The target is a DUF3052 domain-containing protein from an unclassified Azospirillum, and the sequence used here may be just one domain of it. The site examined was a largely nonpolar stretch of strand together with nearby helices and loops, several of those loops carrying acidic side chains.

Target sequence: MPDTLPETLLLTPGTRARLIGLPKSLAPLFEPLPPGVHLNESGAEPAGWLMLFAKDRPALDAFATVAVSEVAYDGVLWIAHREDHLPADTVRQAMEPFGFDAVAAAPLTEAWMALRFRPKERVAPEI

The binder was a 125-residue nanobody, numbered sequentially along its chain and not by an antibody scheme.

Starting nanobody: QVQLVESGGGLVQAGGSLRLSCAASGRSFSRFIMGWFRQAPGKEREFVAAISRGGSTTYYADSVKGRFTISRDNAKNTVYLQMNSLKPEDTAVYYCAAILALDLLNLNNVPNAYWGQGTQVTVSS

Every structure and binding outcome described here was computed, and none was measured. The starting design had no reliable modelled position on the target, and each mutant was built on the best design so far and compared with it.

G54L, in the nanobody's CDR2, was predicted to improve binding greatly. With glycine here the complex had been poorly defined, whereas L54 lay against the target's E83 and D84 and hydrogen-bonded to E83 through its backbone. Leucine probably helped by covering the nonpolar parts of those side chains and by making the loop less flexible. This mutant became the best design so far.

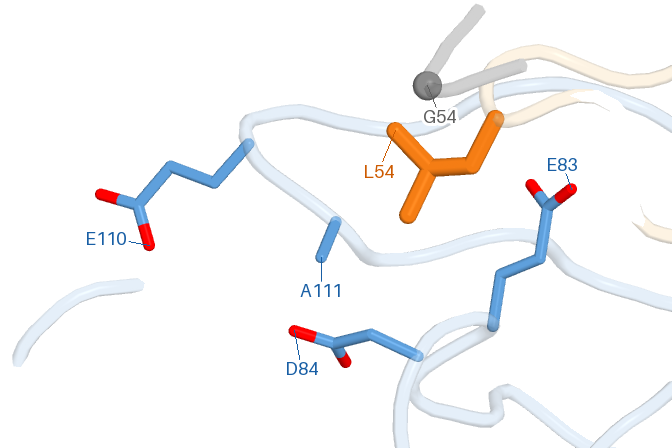
G54L beside target E83, D84, E110 and A111, with the old side chain in gray, the new one in orange and target residues in blue. The close-ups each come from a single predicted structure, whose polar contacts are dashed; a bond that most other predictions lack is treated as absent in the text.

L54E was predicted to impair binding severely. Leucine's contacts with the target's E83 and D84 gave way to a complex that could not be modelled with confidence. Glutamate would bring a negative charge next to two others, so repulsion was a likely cause, and L54 stayed.

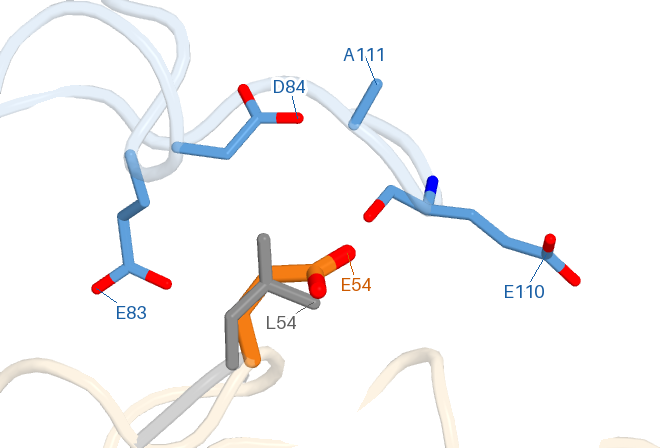
L54E with target E83, D84, E110 and A111.

N112V, in CDR3, brought a large predicted loss. The asparagine had rested on the target's D3 and hydrogen-bonded to both its side chain and its backbone. Valine, whose side chain cannot form such bonds, made no lasting contact. Elsewhere, the nanobody's Y114 left target P2, and its R53 and G55 lost backbone hydrogen bonds to target E83. The asparagine, apparently a polar anchor for the target's N-terminus, was retained.

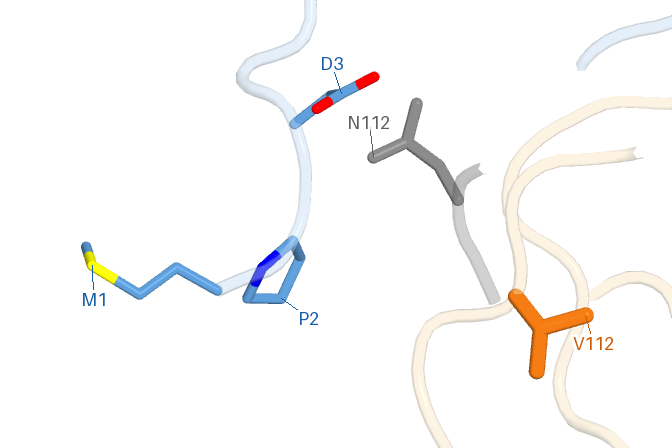
N112V with target M1, P2 and D3.

With L104S, also in CDR3, predicted binding was sharply reduced. L104 had packed along the target's A102, V103 and A104, with a backbone-to-backbone hydrogen bond to V103, but the serine mutant had no dependable docked arrangement. A small polar side chain presumably left this hydrophobic strand uncovered, and the change was dropped.

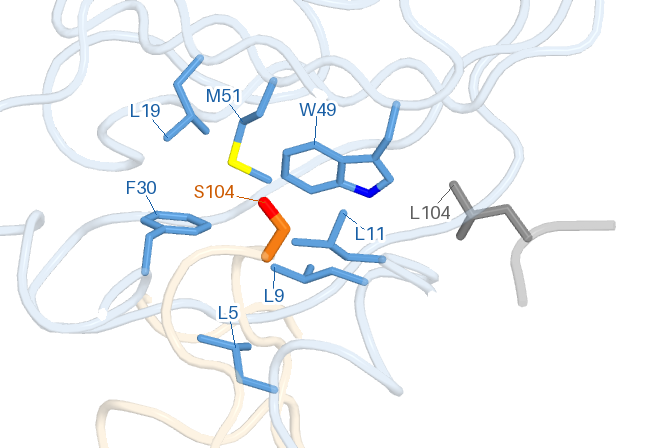
L104S laid onto the earlier design's pose, with target L5, L9, L11, L19, F30, W49 and M51.

L104N was likewise predicted to weaken binding greatly, again leaving the nanobody's placement uncertain. Asparagine is close to leucine in size, which suggested that filling the space over target A102 to A104 was not enough and that the side chain also had to be nonpolar. Leucine remained.

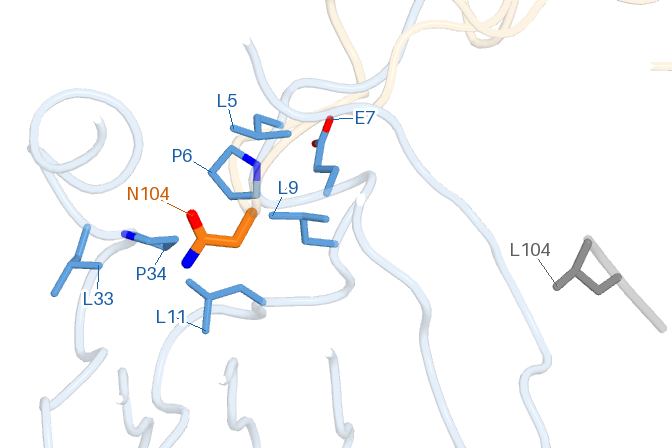
L104N laid onto the earlier design's pose, with target L5, P6, E7, L9, L11, L33 and P34.

L102V, in the same loop, was predicted to be deleterious and was not kept. Both residues made the same backbone hydrogen bond with the target's A105. Farther away, the nanobody's R31 gained contact with target E110 and its R53 formed a salt bridge with target E83, while its G55 lost a hydrogen bond to E83. These contacts did not clearly explain the loss, though valine's branching next to the backbone may have suited the loop less well.

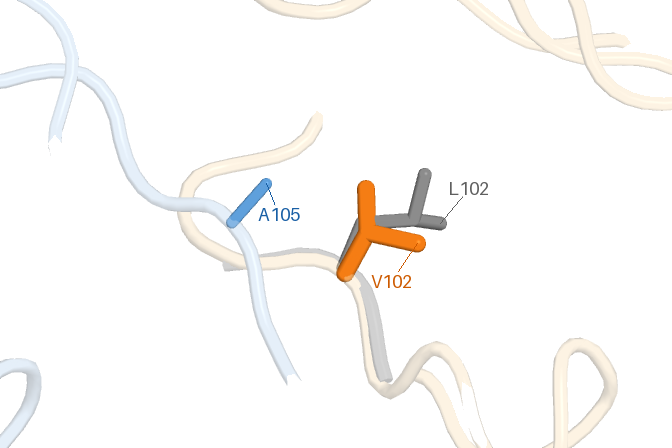
L102V with target A105.

L104M was predicted to impair binding, though less than the polar replacements had. Methionine preserved leucine's contacts with target A102 to A104, including the backbone bond, and also reached target R92. The nanobody's R31 met target E110, and its R53 gained the salt bridge to E83 but left P107, while its G55 lost the bond to E83. Hydrophobicity seemed to preserve the docking, with branched leucine perhaps fitting better than flexible methionine. L104 was kept.

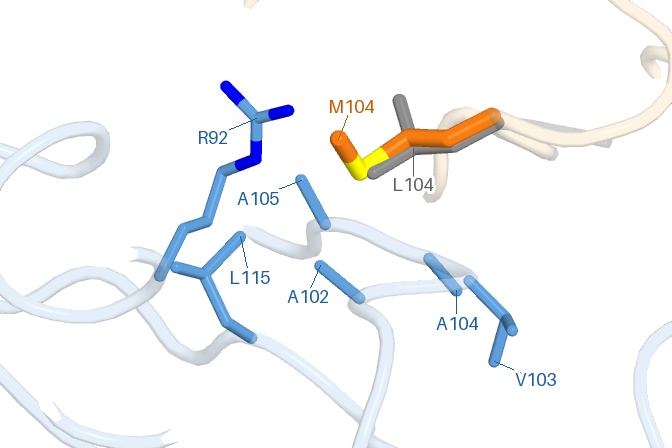
L104M with target R92, A102, V103, A104, A105 and L115.

For I99V, in CDR3, the result was a large predicted loss. Isoleucine had only grazed the target's P107, yet removing one methyl group left no well-defined complex. So light a contact could not account for this, and I99, which was retained, may instead have supported the shape of its own loop.

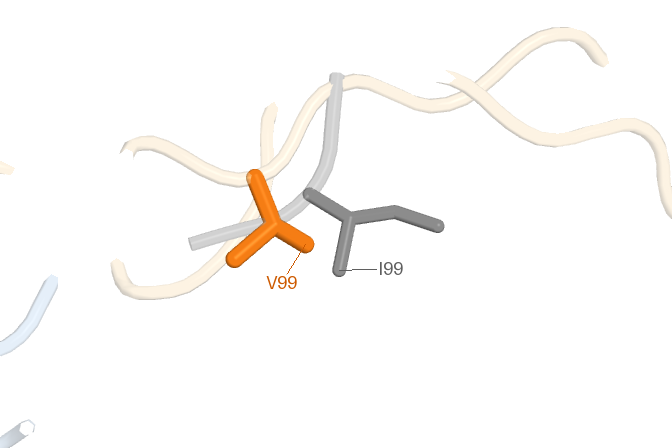
I99V laid onto the earlier design's pose, with no target residue near enough to be drawn.

A101L, another CDR3 change, was predicted to strengthen binding. Alanine had only brushed the target's T8, A105 and A106, whereas leucine packed against T8. The nanobody's N112 also traded its hydrogen bond with the side chain of target D3 for one with T8. The larger side chain plausibly filled spare room beside that helical residue, and G54L + A101L became the best design so far.

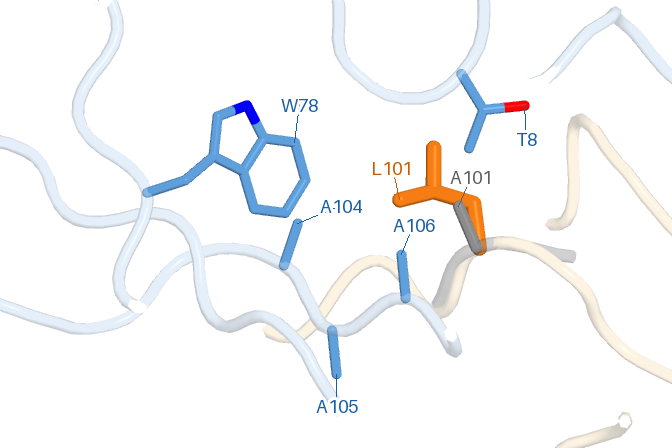
A101L with target T8, W78, A104, A105 and A106.

Predicted binding was reduced by L54W. Tryptophan still lay against the target's E83 and added a hydrogen bond to the backbone of E110, but it gave up leucine's contact with D84 and its backbone bond to E83. The nanobody's neighboring G55 lost its bond to E83 too. The bulky ring may have shifted CDR2 out of its preferred position, and leucine stayed.

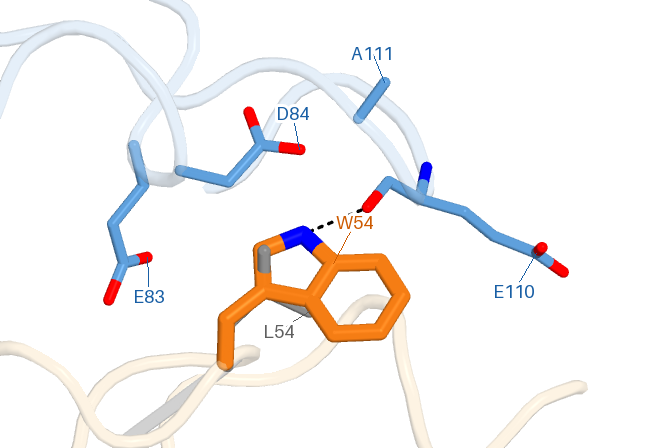
L54W with target E83, D84, E110 and A111.

L102H was predicted to be strongly deleterious and was discarded. Leucine had hydrogen-bonded to the target's A105 backbone, but with histidine no trustworthy pose emerged. Although that bond used only main-chain atoms, both this mutant and the valine one suggested that the side chain's shape and character mattered to holding it well.

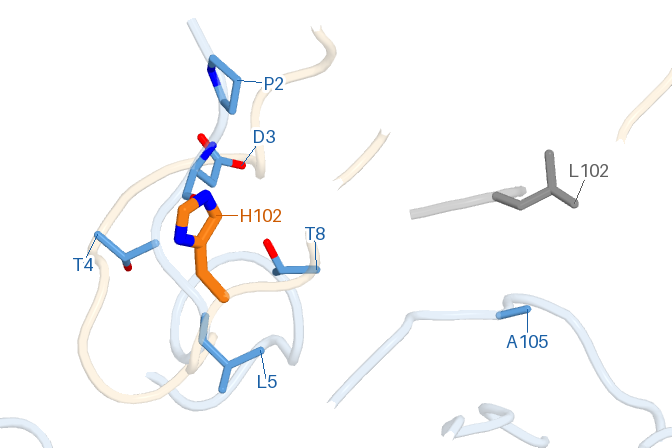
L102H laid onto the earlier design's pose, with target P2, D3, T4, L5, T8 and A105.

L105I, in CDR3, left predicted binding essentially unchanged. Isoleucine touched the target's V103 and V123 just as leucine had, and the nanobody's S30 picked up a hydrogen bond to target E110 without evident benefit. This pair of valines appeared to accept either isomer, and the best design so far kept L105.

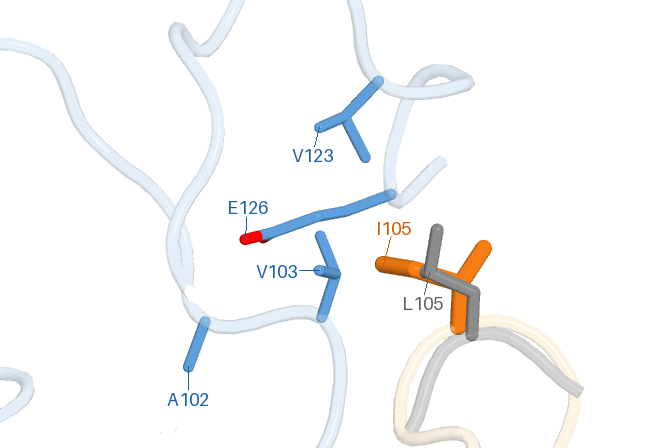
L105I with target A102, V103, V123 and E126.

L54S was predicted to weaken binding. Serine maintained the backbone hydrogen bond to the target's E83 and added one from its side chain, but leucine's packing on E83 and D84 disappeared. The nanobody's G55 and S56 also lost backbone bonds to E83, and S56 no longer rested on it. The new polar contact apparently could not replace a medium-sized nonpolar side chain, so L54 remained.

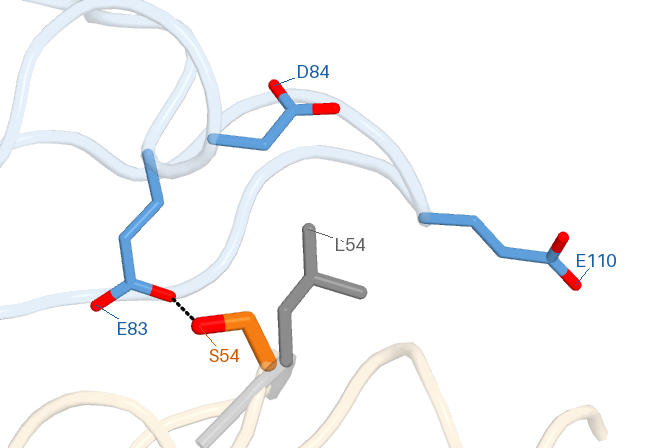
L54S with target E83, D84 and E110.

R53P, in CDR2, gave a predicted gain. Arginine had stretched over the target's P107, T109, E110 and M113, hydrogen-bonding to the backbone of T109, E110 and W112. Proline touched only M113, but the nanobody's S30 and L54 now packed against target E110, and its R31 against T109. Proline may have stiffened the loop and let its neighbors move closer, outweighing the lost bonds. The change was carried forward with G54L + A101L.

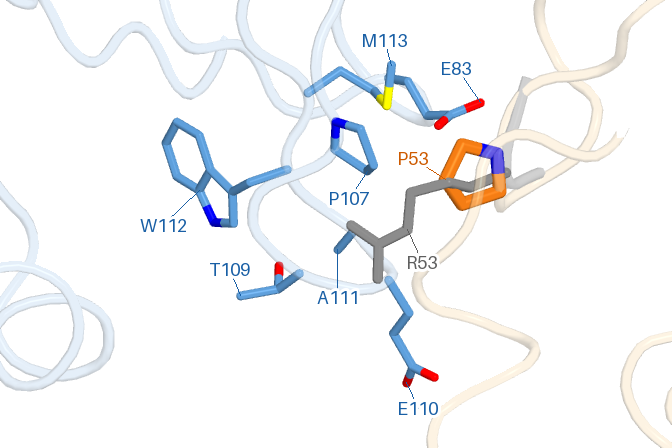
R53P with target E83, P107, T109, E110, A111, W112 and M113.

S56K, further along CDR2, was predicted to impair binding heavily and was not adopted. Serine had sat against the target's E83, hydrogen-bonding to it through both backbone and hydroxyl, whereas the lysine mutant could not be placed reliably. A positive charge might seem suited to an acidic loop, but the long side chain probably could not reproduce serine's close fit.

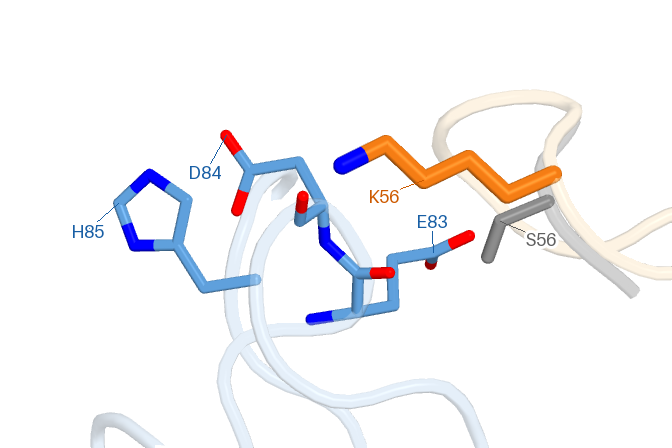
S56K laid onto the earlier design's pose, with target E83, D84 and H85.

S30G, in CDR1, was predicted to be about neutral. Serine had packed against the target's E110, and glycine made only a glancing contact, which suggested that this side chain contributed little. The best design so far kept S30.

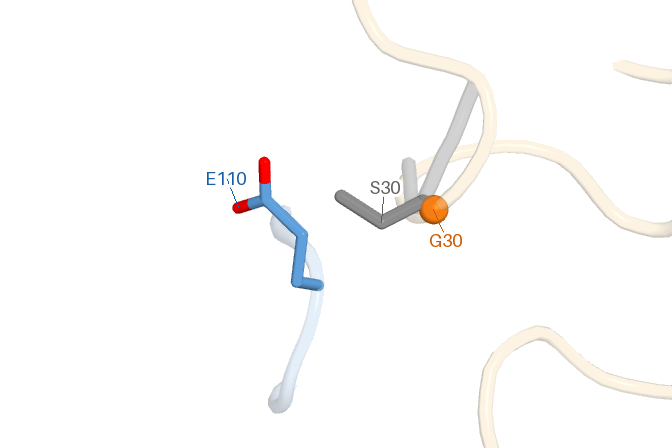
S30G with target E110.

The best design overall was R53P + G54L + A101L. Its predicted binding was far better than that of the starting nanobody, and its interface was modelled with confidence.

Final nanobody: QVQLVESGGGLVQAGGSLRLSCAASGRSFSRFIMGWFRQAPGKEREFVAAISPLGSTTYYADSVKGRFTISRDNAKNTVYLQMNSLKPEDTAVYYCAAILLLDLLNLNNVPNAYWGQGTQVTVSS

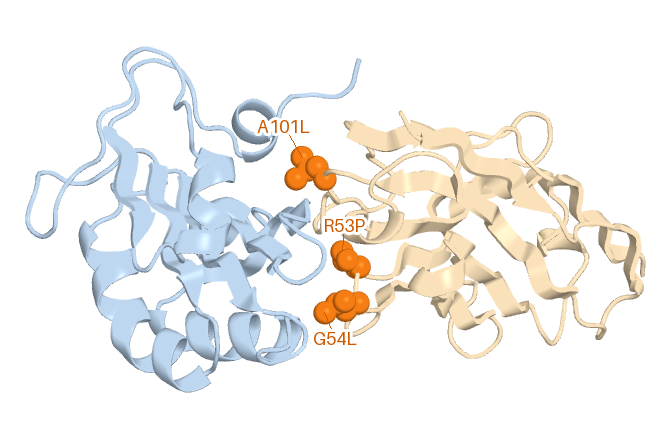
The whole final complex, with the target in pale blue, the nanobody in pale orange and the side chains that differ from the start as orange spheres.

Along the target's strand from A102 to A105, the predictions favored a hydrophobic CDR3 that also made backbone hydrogen bonds, from nanobody L102 to target A105 and from L104 to V103. Leucine was preferred at both positions, and either leucine or isoleucine served at nanobody position 105, against target V103 and V123. Near the target's N-terminus, they favored L101 over alanine against T8, and polar N112 bonding to D3 and T8, with the nanobody's Y114 resting on target P2.

At the target's acidic E83 and D84, the predictions favored a compact, uncharged CDR2, with leucine at 54 for packing and a small hydrogen-bonding serine at 56, joined on E83 by the untested S52. The nanobody's P53 and untested I33 covered target M113, while its position 30 tolerated glycine. The changes to avoid, by these predictions, were acidic, very small or bulky residues at 54, lysine at 56, polar residues or methionine at 104, valine or histidine at 102, and valine in place of I99 or N112.